User: How can a small helical binder grip a protein surface where oily and aromatic side chains lie among charged ones? The target is a bacterial protein-tyrosine-phosphatase, and the binder has 67 residues.

Target sequence: MNILIVCTANINRSYMAERILKGHLKKGGEKHIHVSSAALLDMKGADADPVAAGLLMENGYDGSGHRSSFLTDRQIDQADLILVMENSQKRLVLDRFPKADGRVRLLKSYSENYSDADPDIQDPYRMSIYHYRVCFSEIYLSVQGLLESLSKRGQR

Starting binder: MSANQEIIELILYVLKNFTKEEKEEFIEELDEFDEESGGEPIDDEDLLQLIQKFLSKVKKRRKKKKQ

Backbone model:
Amino acid sequence: MNILIVCTANINRSYMAERILKGHLKKGGEKHIHVSSAALLDMKGADADPVAAGLLMENGYDGSGHRSSFLTDRQIDQADLILVMENSQKRLVLDRFPKADGRVRLLKSYSENYSDADPDIQDPYRMSIYHYRVCFSEIYLSVQGLLESLSKRGQR
Amino acid sequence: MSANQEIIELILYVLKNFTKEEKEEFIEELDEFDEESGGEPIDDEDLLQLIQKFLSKVKKRRKKKKQ
Repeated sequence: MNILIVCTANINRSYMAERILKGHLKKGGEKHIHVSSAALLDMKGADADPVAAGLLMENGYDGSGHRSSFLTDRQIDQADLILVMENSQKRLVLDRFPKADGRVRLLKSYSENYSDADPDIQDPYRMSIYHYRVCFSEIYLSVQGLLESLSKRGQR
Repeated sequence: MSANQEIIELILYVLKNFTKEEKEEFIEELDEFDEESGGEPIDDEDLLQLIQKFLSKVKKRRKKKKQ
């Protein structure tokens, strides 16, 4: 199973989500689930935001070796599940890649306390450390809900 | 546990256990605190105190609704 996580620049939100999800899948011995991340904008292989990388490492995740990846047709074709941070990004992905229809989900929709009235994980870029911490926390909760969903599917 | 980990745990608690309106209020108070700092670095101790004050306010509000 291939999970593709997408945000605007792939230096904060999708990067953090990928690393949190990979960490838990590795710990759980889930070798059949592959996770990657990509950007809606071509950041020309930019490094992760150092604040986001710091938050990952302080919370026991691997923050190293990330480069932003520009979203391609091949990545869309290979993905079984495509996760986005915002409704606007869902619309952008579907406008650019209509073939992704039915495979694009909001990452936040996996959170136990998800509400359609509050569907987005906001970009913390260039904001205070508390915005990064809120973003990290929202992603963490969403990934925990996703992991529970994947576990139930695999057990059946 | 570091101050960062403590802050993350409190934020997780709010996100899991609060109503939509309470979560919106939480974010608004953090934004106001950030704006009032005037670009100065936010001290983790002050942020912890802000979050704990907010939690206490919600707890008192919920007790009054039970009356």

Model: It has to cover nonpolar surface without stranding charges away from water or a partner. All structures and binding effects here are predictions from computer models, with nothing measured. Each round changes binder residues in the reference, the best design so far.

User: What comes of valine in place of Ile8, histidine in place of Leu15, proline in place of Lys16 and valine in place of Ile42?

Model: Predicted affinity falls sharply, so the starting design stays. There, Ile8 rests against target Arg133 and Phe136, Leu15 covers target Ser137, Glu138 and Leu141, and Lys16 makes a backbone hydrogen bond with target Asn113. The variant cannot be placed reliably. Proline may disrupt the first helix, and histidine may be too polar, but neither is tested alone.

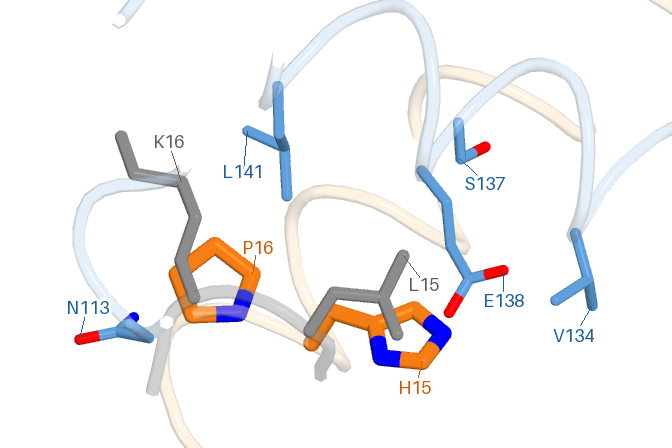
Histidine in place of Leu15 and proline in place of Lys16, overlaid on the earlier pose near target Asn113, Glu138 and Leu141, with old side chains gray, new ones orange and target residues blue. The close-ups each come from a single predicted structure, whose polar contacts are dashed; the description keeps to bonds found in a majority of the models.

User: How about asparagine in place of Leu12, valine in place of Ile27, phenylalanine in place of Leu30 and glutamate in place of Leu47?

Model: This scores far below the reference, with no dependable binding arrangement. Leu12 normally lies against target Ser137, Tyr140 and Leu141, while Ile27 meets target Val134 and Leu30 meets target Tyr130. Polar asparagine probably suits its largely oily surroundings poorly, though any of the changes could contribute.

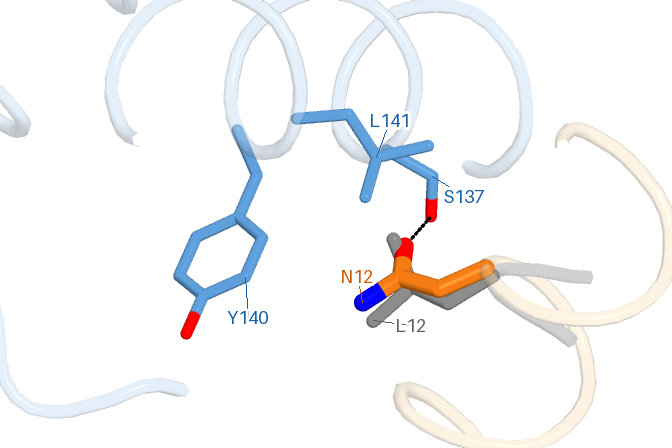
Asparagine in place of Leu12, beside target Ser137, Tyr140 and Leu141.

User: And valine in place of Ile7, leucine in place of Asp44 and glutamate in place of Gln52?

Model: Together they are predicted to destabilize the complex greatly. In the reference, target Arg133 has Ile7 against it and a salt bridge to Asp44, while Gln52 has no lasting partner. Leucine cannot form that bridge and valine has less reach, but the variant's position is too uncertain to establish a cause.

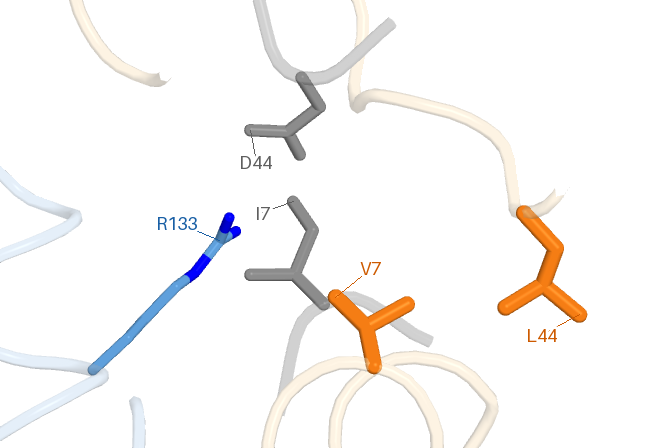
Valine in place of Ile7 and leucine in place of Asp44, with target Arg133.

User: What about phenylalanine in place of Ile8, asparagine in place of Asp43 and phenylalanine in place of Leu47?

Model: Predicted affinity rises, and all three enter the reference. On the first helix, Phe8 keeps the contact with target Phe136 and trades Arg133 for Ser137 and Tyr140, plausibly a good setting for a ring. Target Tyr130, which Leu47 only grazed, now meets Phe47 and forms a backbone hydrogen bond with Asn43 in the loop, while losing binder Asp31 and Asp34. This round alone cannot divide the credit.

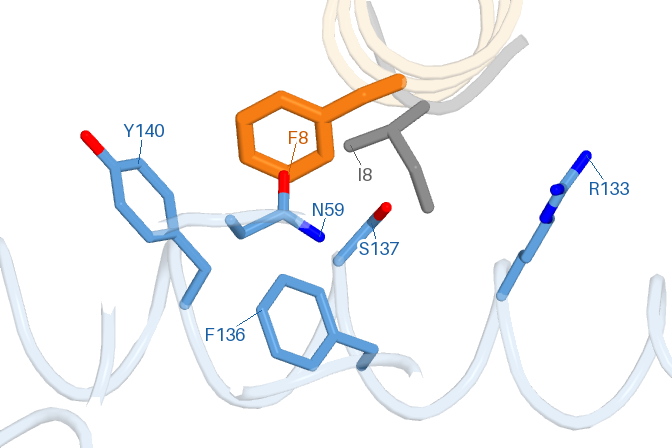
Phenylalanine in place of Ile8, near target Phe136, Ser137 and Tyr140.

User: What follows from aspartate in place of Asn4, isoleucine in place of Phe8, isoleucine in place of Lys23 and histidine in place of Asp31?

Model: A large fall in predicted affinity, so none is kept. Asn4 hydrogen-bonds to target Glu58 and Arg133; aspartate gains a salt bridge to the arginine but probably repels the glutamate. Ile8 gives up target Ser137 and Tyr140, and His31 loses the aspartate's hydrogen bond to target His131.

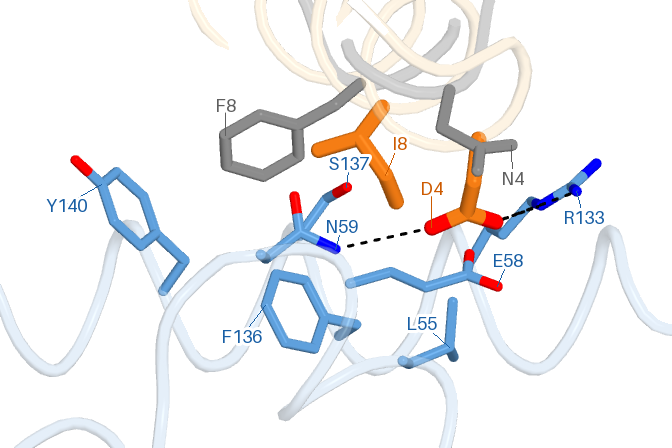
Isoleucine in place of Phe8 and aspartate in place of Asn4, near target Glu58, Arg133 and Phe136.

User: And asparagine in place of Phe8 alone?

Model: It scores below the reference. Asn8 hydrogen-bonds to target Asn59 but abandons Phe136, Ser137 and Tyr140, and binder Leu12 and Leu15 lose contact with target Leu141. The polar bond apparently cannot repay the lost packing, so Phe8 stays.

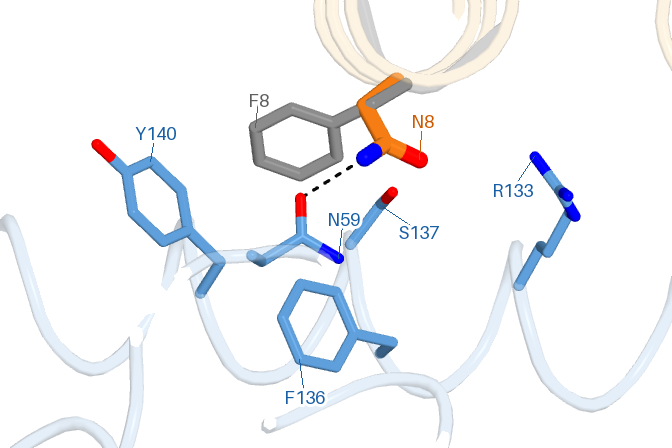
Asparagine in place of Phe8, with target Asn59, Phe136 and Tyr140.

User: What does threonine in place of Phe47 do?

Model: It is predicted to stabilize the complex and is carried forward. Both side chains reach target Tyr130 from the third helix, so that contact does not explain the gain. Elsewhere, binder Ile27 picks up target His131 and Asp31 bonds to target Ser128, while some other contacts lapse. The smaller residue may let the helices settle differently.

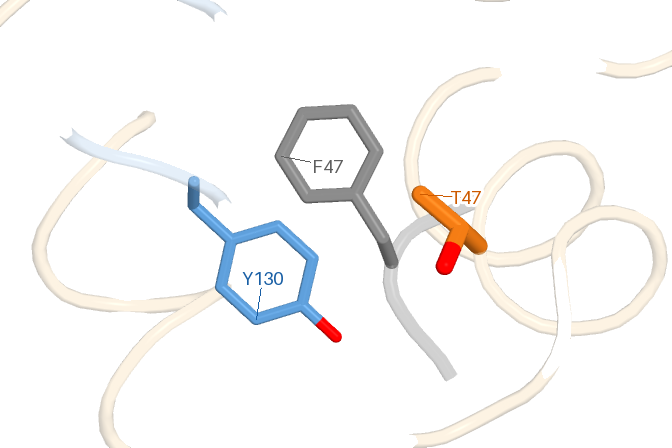
Threonine in place of Phe47, beside target Tyr130.

User: How does glycine in place of Pro41 fare?

Model: Predicted affinity is essentially unchanged, and the reference stands. Neither residue holds the target from this loop position. Binder Thr47 gains a hydrogen bond to target Tyr130 without evident benefit.

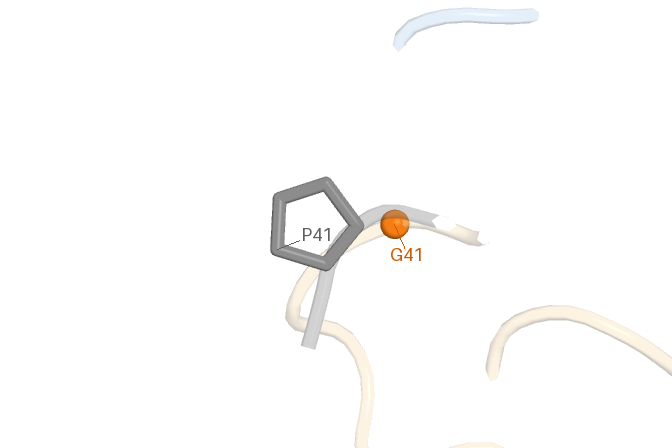
Glycine in place of Pro41, with no target residue near enough to draw.

User: Then leucine in place of Phe8, phenylalanine in place of Leu15, and leucine in place of both Ile27 and Ile42?

Model: The combination scores far below the reference and yields no trustworthy placement. It alters Phe8 against target Phe136 and Tyr140, Leu15 against target Ser137, Glu138 and Leu141, and both isoleucines against target Tyr130. Every replacement is still hydrophobic, which suggests that shape matters as well as oiliness.

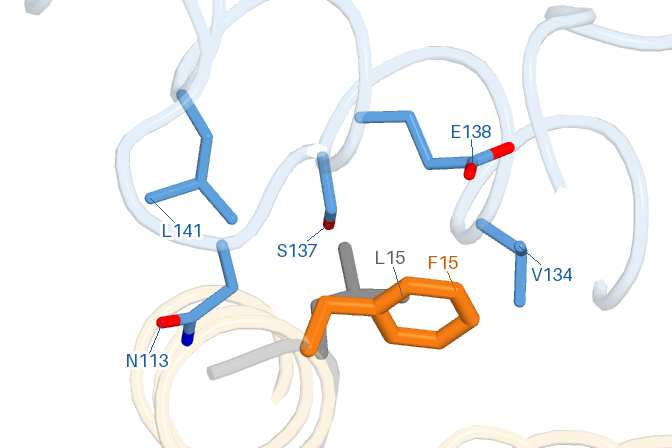
Phenylalanine in place of Leu15, near target Ser137, Glu138 and Leu141.

User: What of glutamine in place of Asn4 with isoleucine in place of Leu30?

Model: Predicted affinity falls, and the pair is dropped. Gln4 leans on target Glu58 but loses the asparagine's hydrogen bond to target Arg133, while Ile30 still meets target Tyr130. The longer amide may fit less well, although the effects are not separated.

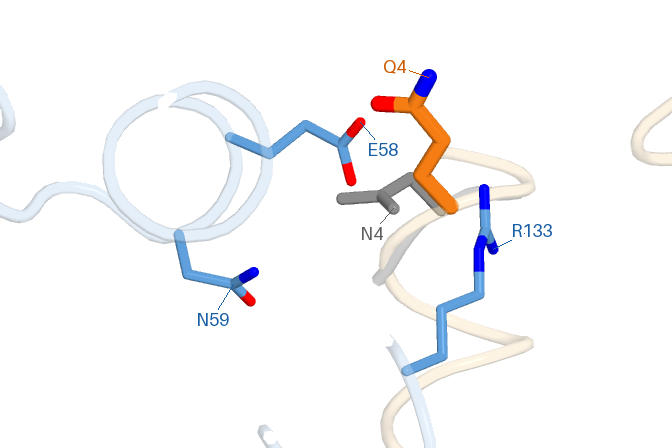
Glutamine in place of Asn4, with target Glu58, Asn59 and Arg133.

User: And valine in place of Ile7, glutamate in place of Lys16 and valine in place of Ile27?

Model: These are predicted to destabilize the complex. Glu16 still touches target Leu141 but forfeits the lysine's salt bridge to target Glu112. Val7 retains target Arg133, whereas Val27 keeps target His131 and loses Tyr130. Charge reversal and reduced packing are both plausible costs, and the reference holds.

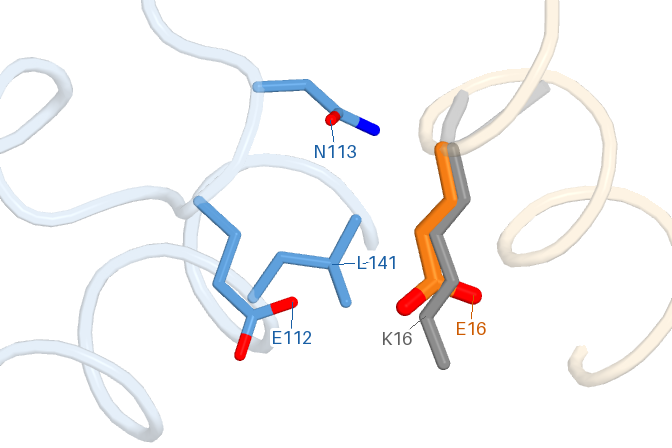
Glutamate in place of Lys16, near target Glu112, Asn113 and Leu141.

User: What about arginine in place of Lys16?

Model: It scores about level with the reference, so lysine stays. Arginine preserves both the salt bridge to target Glu112 and the contact with Leu141, suggesting that either long, positive side chain serves here.

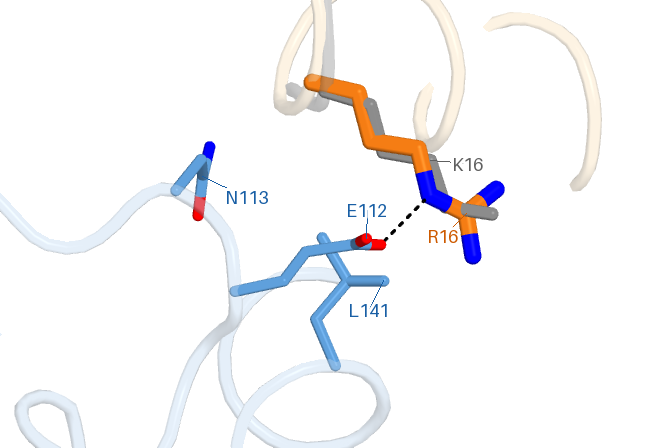
Arginine in place of Lys16, near target Glu112, Asn113 and Leu141.

User: What happens with isoleucine in place of Leu30, glycine in place of Pro41, aspartate in place of Ile42 and phenylalanine in place of Thr47?

Model: Predicted affinity rises, making this the reference. Residue 30 shifts from target Tyr130 to His131, and Asp42 lets go of Tyr130, which now lies against binder Phe33 and Phe47. Gly41 only brushes target Ile129, and Asn4 regains its hydrogen bond to target Glu58. Earlier, glycine alone was neutral and threonine outscored phenylalanine, so either Asp42 helps indirectly or the changes depend on one another.

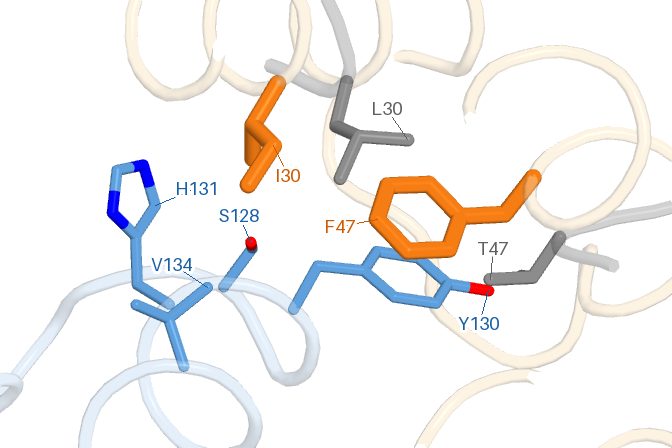
Isoleucine in place of Leu30 and phenylalanine in place of Thr47, with target Tyr130 and His131.

User: How about tyrosine in place of Phe8, histidine in place of Leu15 and tryptophan in place of Phe47?

Model: They are predicted to destabilize the complex severely and are discarded. The binder sits differently: residue 15 leaves target Ser137 and Glu138 for Tyr130 and Val134, and residue 47 moves from target Tyr130 to Arg133. Tyr8 keeps the ring's partners and adds a hydrogen bond to target Asn59, so the other changes seem likelier causes.

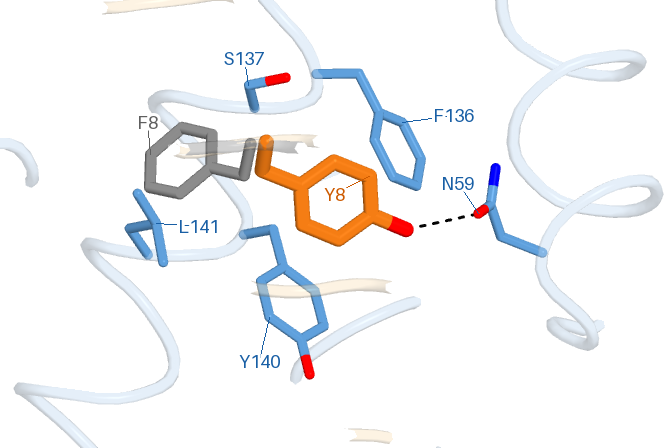
Tyrosine in place of Phe8, with the old binder overlaid on the new pose, near target Asn59, Phe136 and Tyr140.

User: And arginine in place of Ile7, glutamine in place of Ile11 and glutamate in place of Asp34?

Model: Predicted affinity falls steeply, leaving the reference as it is. Arg7 forms a salt bridge with target Glu58 but also approaches the target's positive Arg133. Gln11 bonds to that arginine's backbone while surrendering the isoleucine's packing against target Val134 and Ser137. Glu34 keeps the hydrogen bond to target Ser128. Repulsion and lost nonpolar contact may outweigh the added bonds.

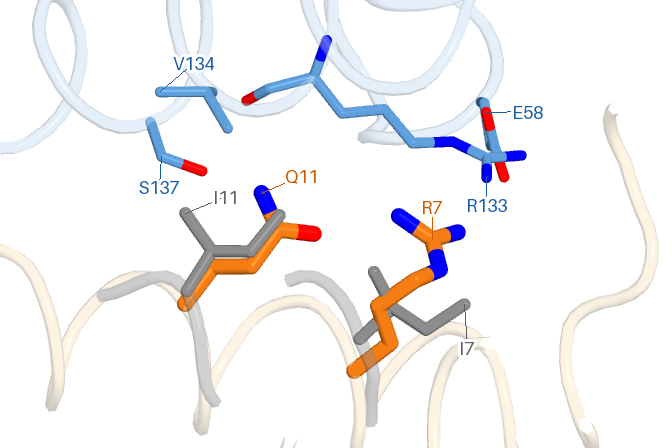
Glutamine in place of Ile11 and arginine in place of Ile7, with target Glu58, Arg133, Val134 and Ser137.

User: What about arginine in place of Ile27 and proline in place of Asp44?

Model: This pair scores above the reference and is kept. On the second helix, residue 27 exchanges packing against target Val134 for a salt bridge to Glu138. Pro44 gives up the aspartate's bonds to target Tyr130 and Arg133, though binder Asp42 pairs with that arginine in the resulting model. The Glu138 bridge may help, and proline may suit the start of the third helix, but neither is isolated.

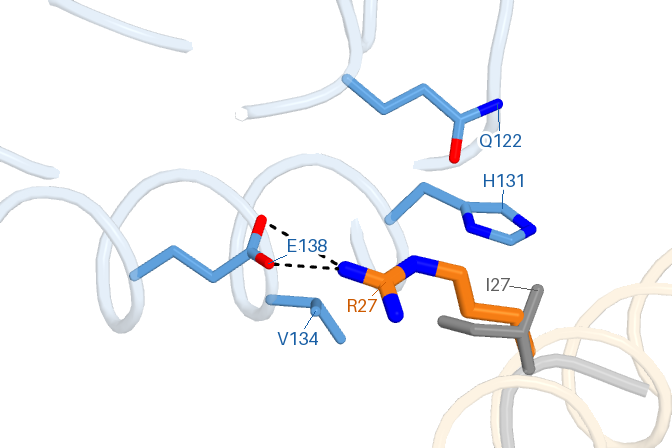
Arginine in place of Ile27, near target His131, Val134 and Glu138.

User: Which design is best overall, and what does this target want?

Model: The design from that last round, which scores far above the start.

Final binder: MSANQEIFELILYVLKNFTKEEKEEFREEIDEFDEESGGEGDNPEDFLQLIQKFLSKVKKRRKKKKQ

It carries Phe8, Arg27, Ile30, Gly41, Asp42, Asn43, Pro44 and Phe47.

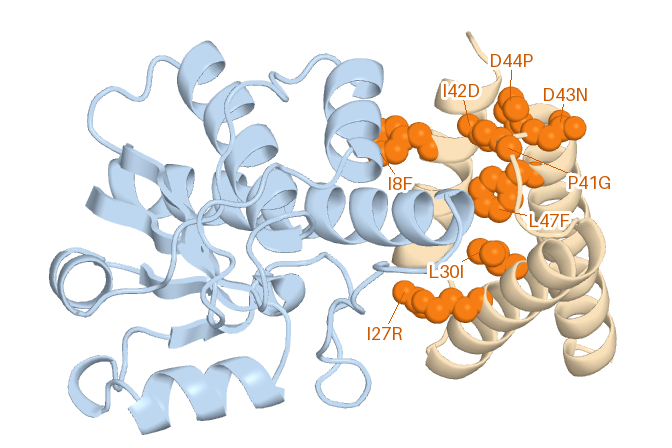
The final complex, with the target pale blue, the binder pale orange and side chains that differ from the start as orange spheres.

The predictions favor a nonpolar face on the binder's first helix: aromatic Phe8 against target Phe136 and Tyr140, with aliphatic Ile11, Leu12 and Leu15 around target Ser137. Phe8 has the most direct support. Around that face, they favor a short, neutral amide at binder position 4 for target Glu58 and Arg133, lysine or arginine at 16 near target Glu112, and Arg27, introduced alongside Pro44, opposite target Glu138. Binder Ile30, Phe33 and Phe47 cover target His131 and Tyr130, although position 47 need not be aromatic.

The predictions argue against polar residues on the nonpolar face, proline in the first helix, new charges beside like charges, and reshaping several packed side chains at once, though most of those warnings rest on combined changes.